# Editing an antibody Fv against an OmpA-like domain

The target was an OmpA-like domain-containing protein from Alphaproteobacteria, and the sequence used may be just one domain of it. The binder was an antibody Fv.

Target: MRVNFAFDSAAIALDQKPALRQLCRIMEEMDIKLVRVIGHTDAVGGAAYNQQLSMLRAKEVTRFFADECHIALERLEAVGVGEQFLLNSGNPKADENRRVEFQAVS

Starting Fv: VH: QVQLVQSGAEVKKPGSSVKVSCKASGYALELYATHWVRQAPGQGLEWIGWIFSRLGITEYNEKFKGKATITADESTNTAYMELSSLRSEDTAVYYCARGDGGKVFAYWGQGTLVTVSS VL: DIQMTQSPSTLSASVGDRVTITCRSSQSLDDNDDDNFFEWYQQKPGKAPKLLIYKVSNLESGVPARFSGSGSGTEFTLTISSLQPDDFATYYCFQLEDTPYTFGQGTKVEVK

The two are predicted to dock like this:
Amino acid sequence: MRVNFAFDSAAIALDQKPALRQLCRIMEEMDIKLVRVIGHTDAVGGAAYNQQLSMLRAKEVTRFFADECHIALERLEAVGVGEQFLLNSGNPKADENRRVEFQAVS
Amino acid sequence: QVQLVQSGAEVKKPGSSVKVSCKASGYALELYATHWVRQAPGQGLEWIGWIFSRLGITEYNEKFKGKATITADESTNTAYMELSSLRSEDTAVYYCARGDGGKVFAYWGQGTLVTVSS
Amino acid sequence: DIQMTQSPSTLSASVGDRVTITCRSSQSLDDNDDDNFFEWYQQKPGKAPKLLIYKVSNLESGVPARFSGSGSGTEFTLTISSLQPDDFATYYCFQLEDTPYTFGQGTKVEVK
Repeated sequence: MRVNFAFDSAAIALDQKPALRQLCRIMEEMDIKLVRVIGHTDAVGGAAYNQQLSMLRAKEVTRFFADECHIALERLEAVGVGEQFLLNSGNPKADENRRVEFQAVS
Repeated sequence: QVQLVQSGAEVKKPGSSVKVSCKASGYALELYATHWVRQAPGQGLEWIGWIFSRLGITEYNEKFKGKATITADESTNTAYMELSSLRSEDTAVYYCARGDGGKVFAYWGQGTLVTVSS
Repeated sequence: DIQMTQSPSTLSASVGDRVTITCRSSQSLDDNDDDNFFEWYQQKPGKAPKLLIYKVSNLESGVPARFSGSGSGTEFTLTISSLQPDDFATYYCFQLEDTPYTFGQGTKVEVK
């Protein structure tokens, strides 16, 4: 599951919030103890900026989970990886690279 | 609904300063980059710089370093641009703008005319 | 700095004409041949610029299909297939590949 972001933005679009609420329900139903929330950027801009932006994207999703789903913060780990792991490496500037992804940690 | 509303026109004397506001509604300003662009009378558009306030980042076109100062106030959802040591060459319409999707300037403020005259 | 040069500076045209505006960059904008952060704007007197096309060829929502963009590297074009009365305006190209971000000097499309 992925949450996509506009260029130079860390805001969660309204149309993506229902899918995030569904993920919250899955986390509770399956008793997932820790989810890693991983922020990404496309390849536009400097590496330092993209590191900061990717972390902010991850933090905004963790804030959504805490505020909207009441998930305890110790169950969430925000990580920003900048542009290091493009989804579409053949098109480094593609919109699909600007995203947050999720990992259940066992 | 996304909207950017700027402060009204200003008439200033050389050597003074002006602070133009850009109030955002329909979104959290601190989570987006906000850009400033100017247009001198009868001239083209020039990019001044941008701010991403939640990240504490500003960047300026070298031409405007020392002239423009870009800030934001998250509590009022407002971006600002201050122009210092005004000269007649600073007379222009000043715009704020924000991106959307894969677009850089999808939303524009209405513009603020700053006139510098003796 | 990347300089953007538009041609022509002024264009006289009639309703129904095909209009082509060219924008040339001083440096290649294309790193990987797939995407350029290159946009076209329309501006009417007393109004803020309006986005027409982003990433070279993507038409902004609500923009008529008679507008199209193309190009790569150092040369980009905006085409209006059949000029309408609402299309008399000034058009600007804009690059966001490298700072400072720069506009072309503008092309005024006026009634013949």

The site comprised loop residues A6–A11, V44–G46, N91, K93, A94 and R98, and helical residues Y49, Q52, L53, L56, E60, R63 and D95. Target residues carry no prefix, while H: and L: mark the binder's heavy and light chains, each numbered sequentially.

Nothing here was measured: every structure and outcome is a prediction. A script chose the edits, and each mutant was built on and compared with the reference, the leading design at that point.

## 1. L:F37→P

With L:F37→P, the Fv was predicted to bind far worse. In CDR-L1, the phenylalanine had rested against F7, V44 and K93, whereas the mutant could not be placed reliably on the target. Proline probably removed a useful aromatic surface and may also have distorted the loop. The starting design remained the reference.

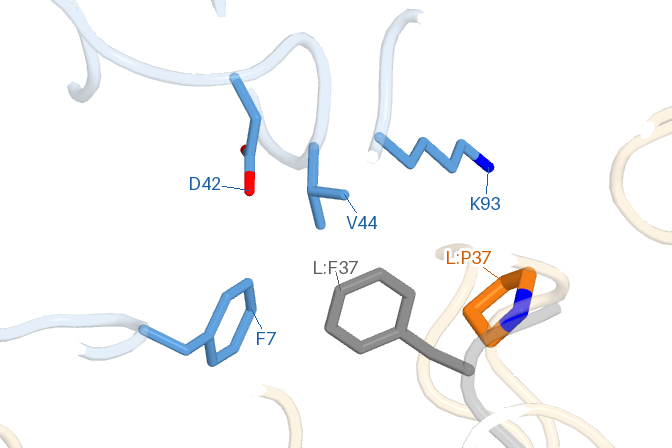
L:F37→P near F7, V44 and K93, with the old side chain in gray, the new one in orange and target residues in blue. The close-ups each come from a single predicted structure, whose polar contacts are dashed; only those that persist from model to model count as bonds in the text.

## 2. H:Y32→H

The H:Y32→H variant bound better in the model. Histidine kept this CDR-H1 position against S9 and A11 and added a hydrogen bond to S9. Its smaller, polar ring seemed to suit the serine, although L:D34 lost contact with N91 and L:L96 with F7. This mutant became the reference.

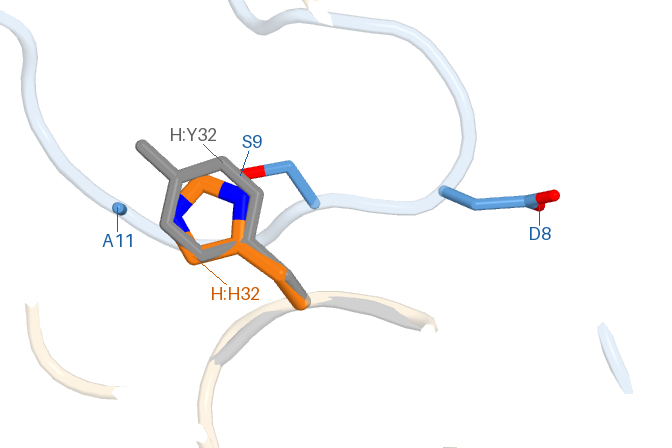
H:Y32→H beside D8, S9 and A11.

## 3. H:A33→L

Predicted binding with H:A33→L held about level. Like alanine, leucine lay against D8 and made a backbone-to-backbone hydrogen bond with it. H:F52 shifted from D8 and S9 toward Y49, H:I57 left Y49, and L:L96 regained F7. Extra hydrocarbon apparently offered little beside an aspartate, and the edit was not kept.

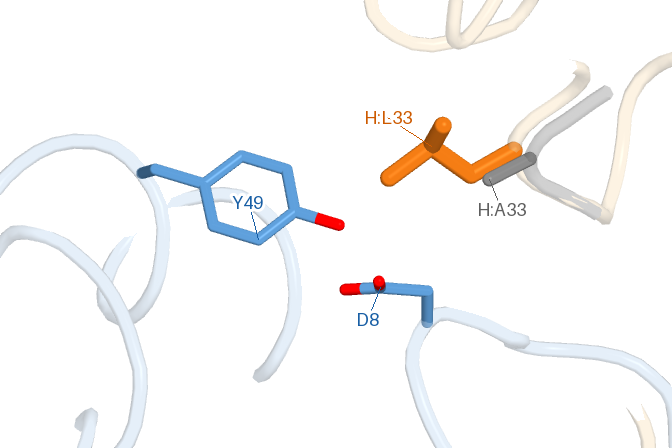
H:A33→L beside D8 and Y49.

## 4. L:D35→Y

With L:D35→Y, the Fv was expected to bind worse. The CDR-L1 aspartate had touched N91 and K93 and hydrogen-bonded to N91. Tyrosine extended the contact to A94 but lost that bond, and L:K55 lost its hydrogen bond to the K93 backbone. The bulky ring may have disturbed this polar patch. The reference stood.

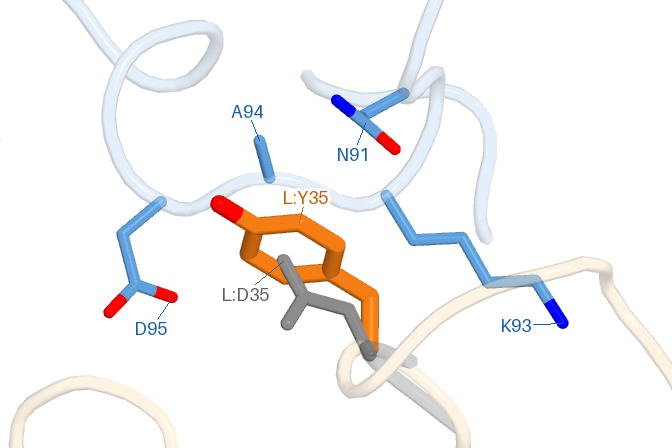
L:D35→Y near N91, K93, A94 and D95.

## 5. H:G102→T

The H:G102→T variant was predicted to bind worse. The CDR-H3 glycine had only grazed D95 and R98, and threonine added just a faint contact with F7. Meanwhile, the hydrogen bonds from the H:G101 backbone to R98 and from L:K55 to the K93 backbone disappeared. A branched side chain probably hindered a loop shape that glycine allowed, and the edit was dropped.

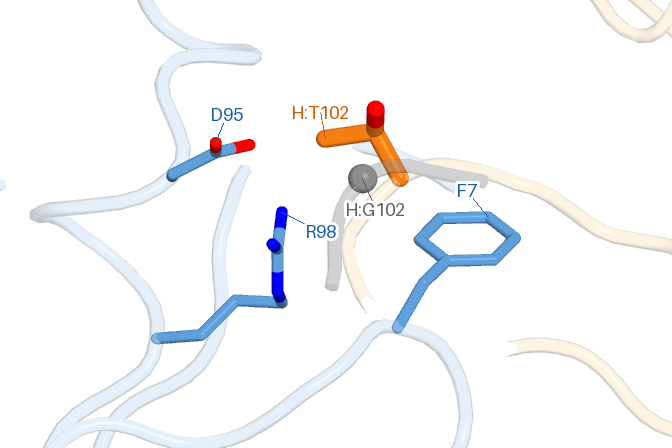
H:G102→T near F7, D95 and R98.

## 6. H:L55→M

Modelled binding with H:L55→M worsened sharply. In CDR-H2, both side chains lay against Y49, Q52, L53 and L56, so the contacts did not explain the drop. Branched leucine may have fitted this helical face more snugly than flexible methionine. Leucine stayed.

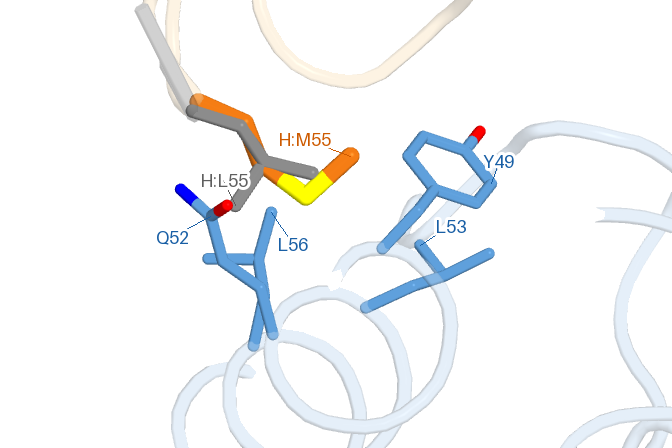
H:L55→M against Y49, Q52, L53 and L56.

## 7. H:A33→K

With H:A33→K, the Fv was predicted to bind better. Lysine preserved alanine's contact and backbone hydrogen bond with D8, added a salt bridge to it, and reached Y49. The surrounding contacts shifted just as they had with leucine, so the gain probably came from lysine's charge and reach. This mutant became the reference.

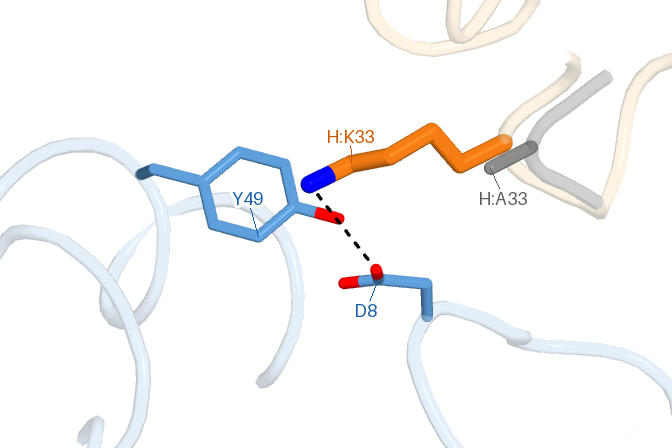
H:A33→K beside D8 and Y49.

## 8. H:V104→F

The H:V104→F variant bound worse in the model. Phenylalanine turned a marginal CDR-H3 contact with F7 into a fuller one, and L:D33 reached K93, but L:K55 lost its hydrogen bond to the K93 backbone. The larger ring may have nudged the Fv out of position. The edit was not kept.

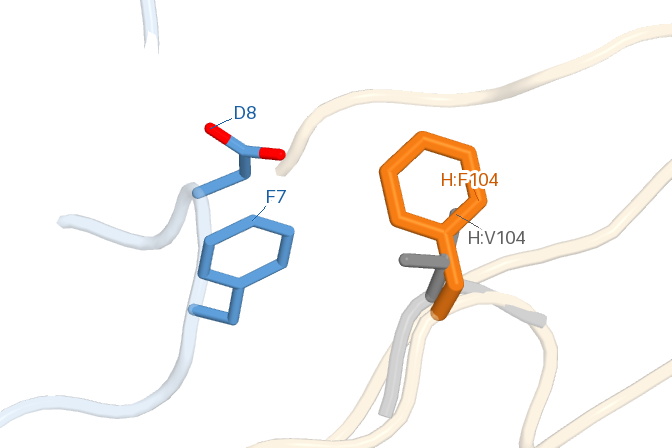
H:V104→F beside F7 and D8.

## 9. L:E97→W

Predicted binding with L:E97→W worsened. The CDR-L3 glutamate had formed a salt bridge with K93, which tryptophan merely brushed. Also lost were the H:G101 hydrogen bond to R98 and the contacts of H:F52 with Y49 and L:F37 with F7. Bulk seemed a poor substitute for complementary charge, and glutamate stayed.

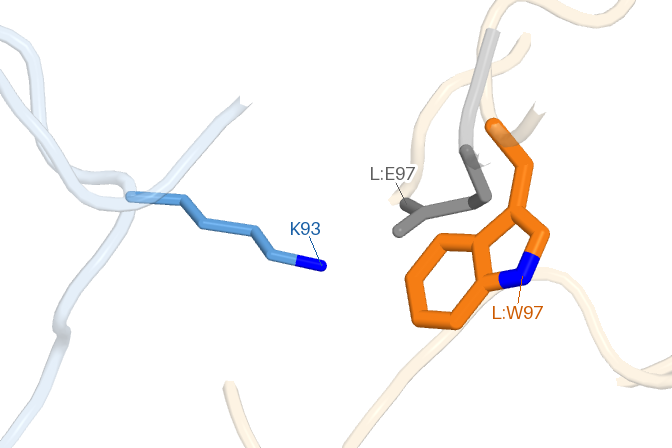
L:E97→W beside K93.

## 10. H:R54→A + L:N32→Y

With H:R54→A + L:N32→Y, the Fv was expected to bind about equally well. In CDR-H2, alanine still touched L56 but gave up arginine's salt bridge with E60, along with its unfavorable proximity to R63. In CDR-L1, tyrosine firmed up a slight contact with P92, and elsewhere H:F52 regained S9. Gains and losses may have cancelled, but the edits could not be judged separately. Neither was kept.

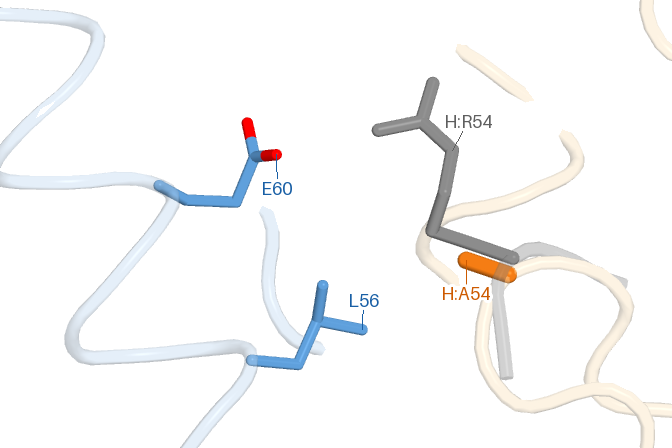
H:R54→A near L56 and E60.

## 11. L:N36→R + L:F37→T

The L:N36→R + L:F37→T variant was predicted to bind worse. Asparagine had grazed K93 and phenylalanine had covered F7, V44 and K93, but neither replacement made lasting contact. L:D34 gained a hydrogen bond to N91, while L:K55 lost its bond to the K93 backbone. The result fitted a need for the ring at L:37, though arginine could have shared the blame. The reference stood.

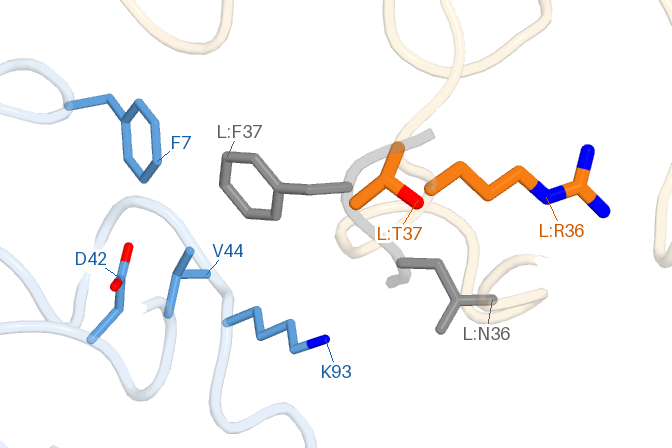
L:N36→R + L:F37→T near F7, V44 and K93.

## 12. L:D35→Q

Computed binding with L:D35→Q held roughly steady. In this reference, the aspartate touched N91 without a hydrogen bond, and glutamine touched both N91 and K93. The charge therefore seemed dispensable, with a flexible polar side chain tolerated where tyrosine had not been. The edit was not carried forward.

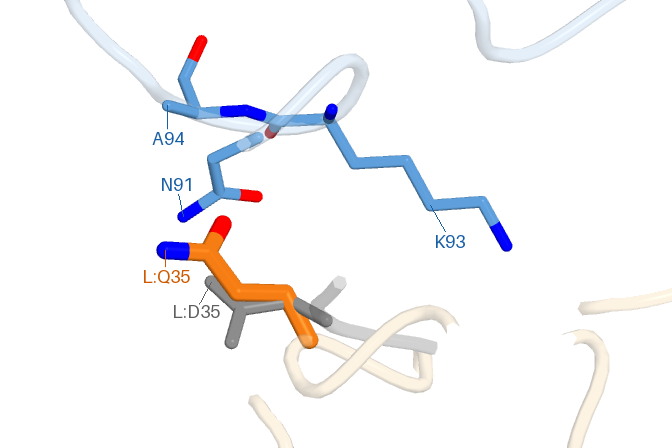
L:D35→Q near N91, K93 and A94.

## 13. H:R54→Y

With H:R54→Y, the Fv was predicted to bind worse. Tyrosine kept the L56 contact but lost the E60 salt bridge, while also removing the positive charge near R63. Alanine had done the same without a net penalty, so either L:N32→Y had compensated in that mutant or the ring here carried its own cost. Arginine stayed.

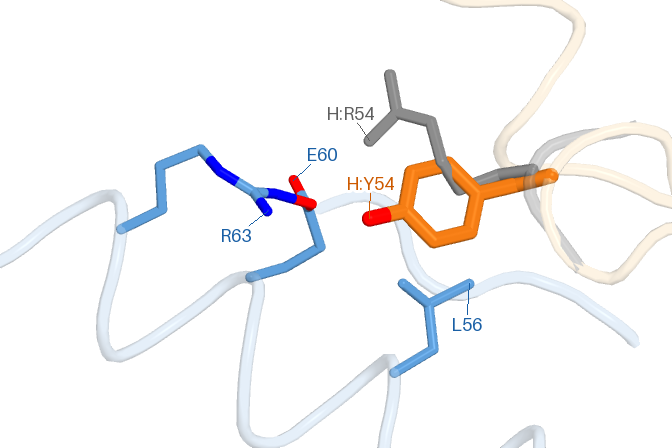
H:R54→Y near L56, E60 and R63.

## 14. H:K103→S

The H:K103→S variant bound better in the model. Both residues only skimmed F7, so the contacts offered no explanation. A small, neutral side chain may have helped CDR-H3 settle. This mutant became the reference.

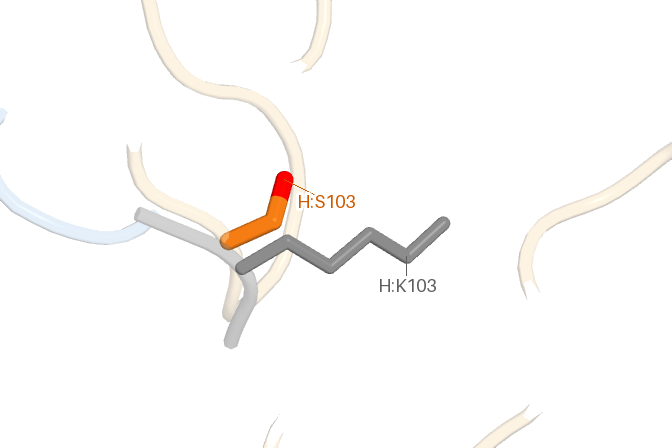
H:K103→S, with no target residue near enough to be drawn.

## 15. L:N58→R

Predicted binding with L:N58→R was essentially unchanged. The CDR-L2 asparagine had made no persistent contact, whereas arginine formed a salt bridge with D95. Since L:K55 already paired with D95, another positive charge may have added little. The edit was not kept.

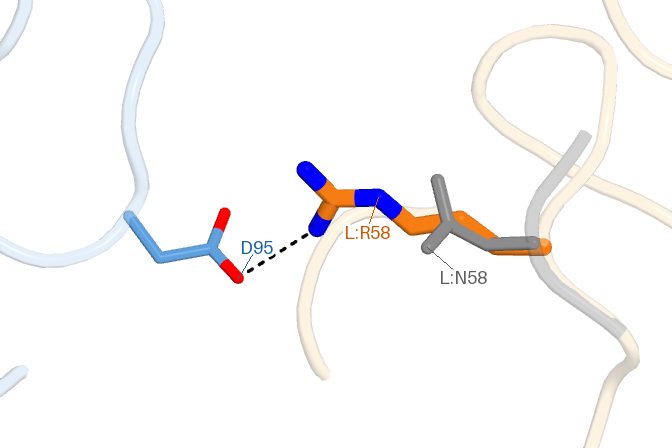
L:N58→R beside D95.

## 16. L:F38→L + L:E60→Q

With L:F38→L + L:E60→Q, the Fv was expected to bind about as well. These positions, in CDR-L1 and CDR-L2 respectively, had no stable contact with the target before or after, which fitted the neutral result. The reference stood.

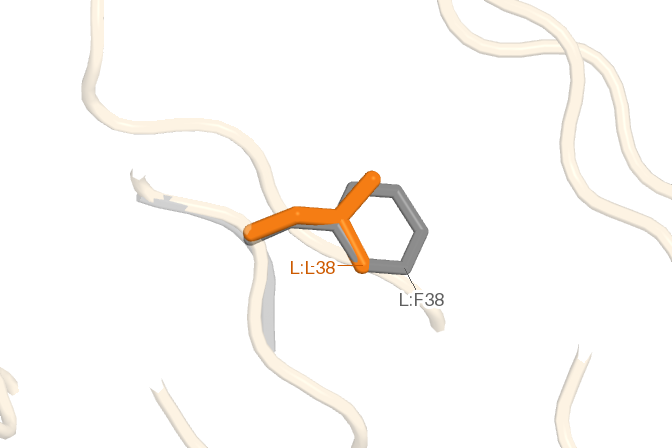
L:F38→L, with no target residue near enough to be drawn.

## 17. H:F52→I

The H:F52→I variant was predicted to bind far worse. The CDR-H2 phenylalanine had sat against Y49, L53 and L56, while isoleucine only brushed D8, Y49 and L53. H:L55 also lost Y49 and L53, although H:I57 gained Q52. The ring probably both filled this hydrophobic patch and supported H:L55. Phenylalanine stayed.

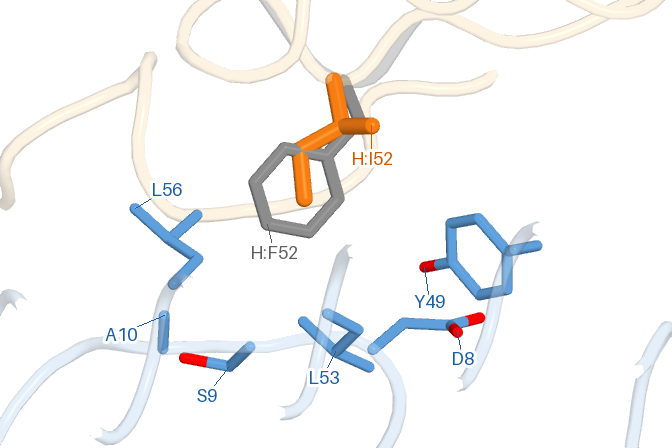
H:F52→I near D8, S9, Y49, L53 and L56.

## 18. L:D34→P + L:P100→V

Modelled binding with L:D34→P + L:P100→V improved. Neither original residue had held a contact with the target. The new CDR-L1 proline grazed N91, and the CDR-L3 valine stayed clear. Nearby, L:D35 reached A94, L:N36 hydrogen-bonded to K93, and L:T99 met G45. Moving proline out of one loop and into another may have reshaped both, but neither edit could be credited alone. This mutant became the reference.

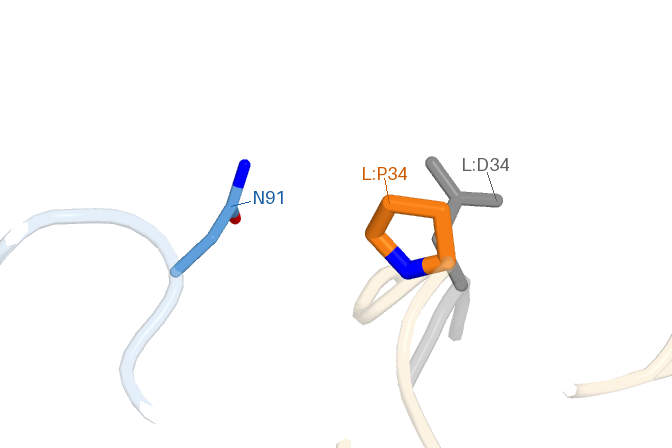
L:D34→P beside N91.

## The final design

Mutant 18 was the best overall, carrying H:Y32→H + H:A33→K + H:K103→S + L:D34→P + L:P100→V. It was predicted to bind far better than the starting Fv, with a confidently modelled interface.

Final Fv: VH: QVQLVQSGAEVKKPGSSVKVSCKASGYALELHKTHWVRQAPGQGLEWIGWIFSRLGITEYNEKFKGKATITADESTNTAYMELSSLRSEDTAVYYCARGDGGSVFAYWGQGTLVTVSS VL: DIQMTQSPSTLSASVGDRVTITCRSSQSLDDNDPDNFFEWYQQKPGKAPKLLIYKVSNLESGVPARFSGSGSGTEFTLTISSLQPDDFATYYCFQLEDTVYTFGQGTKVEVK

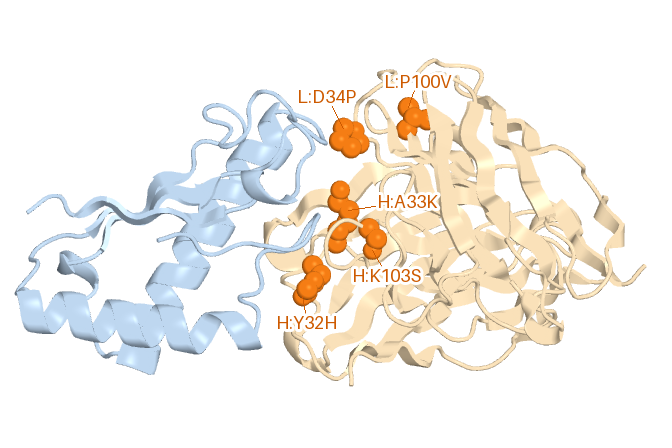
The final complex, with the target in pale blue, the binder in pale orange and side chains that differ from the start as orange spheres.

## What this target wants from a binder

Along the F7–A11 loop, the predictions favored backbone pairing through H:L31, H:K33 and H:G101, supported by matched side chains: histidine at H:32 to hydrogen-bond with S9, and lysine at H:33 to pair with D8.

On the helical face of Y49, L53 and L56, they favored the phenylalanine at H:52 and the leucine at H:55, where even similar hydrophobic replacements were costly. Arginine at H:54, opposite E60, was preferred to tyrosine.

Around K93, they favored an aromatic ring at L:37 that also covered F7 and V44, glutamate at L:97, and a modest polar residue at L:35. The hydrogen bond from L:K55 to the K93 backbone looked worth protecting, since every mutant seen to lose it fared worse. The paired L:P34 and L:V100 appeared to help through their neighbors.

In CDR-H3, the predictions favored small residues: glycine at H:102, serine at H:103 and valine at H:104. They argued against proline at L:37 and against adding large rings at H:104, L:35 or L:97, while a further salt bridge to D95 brought no clear benefit.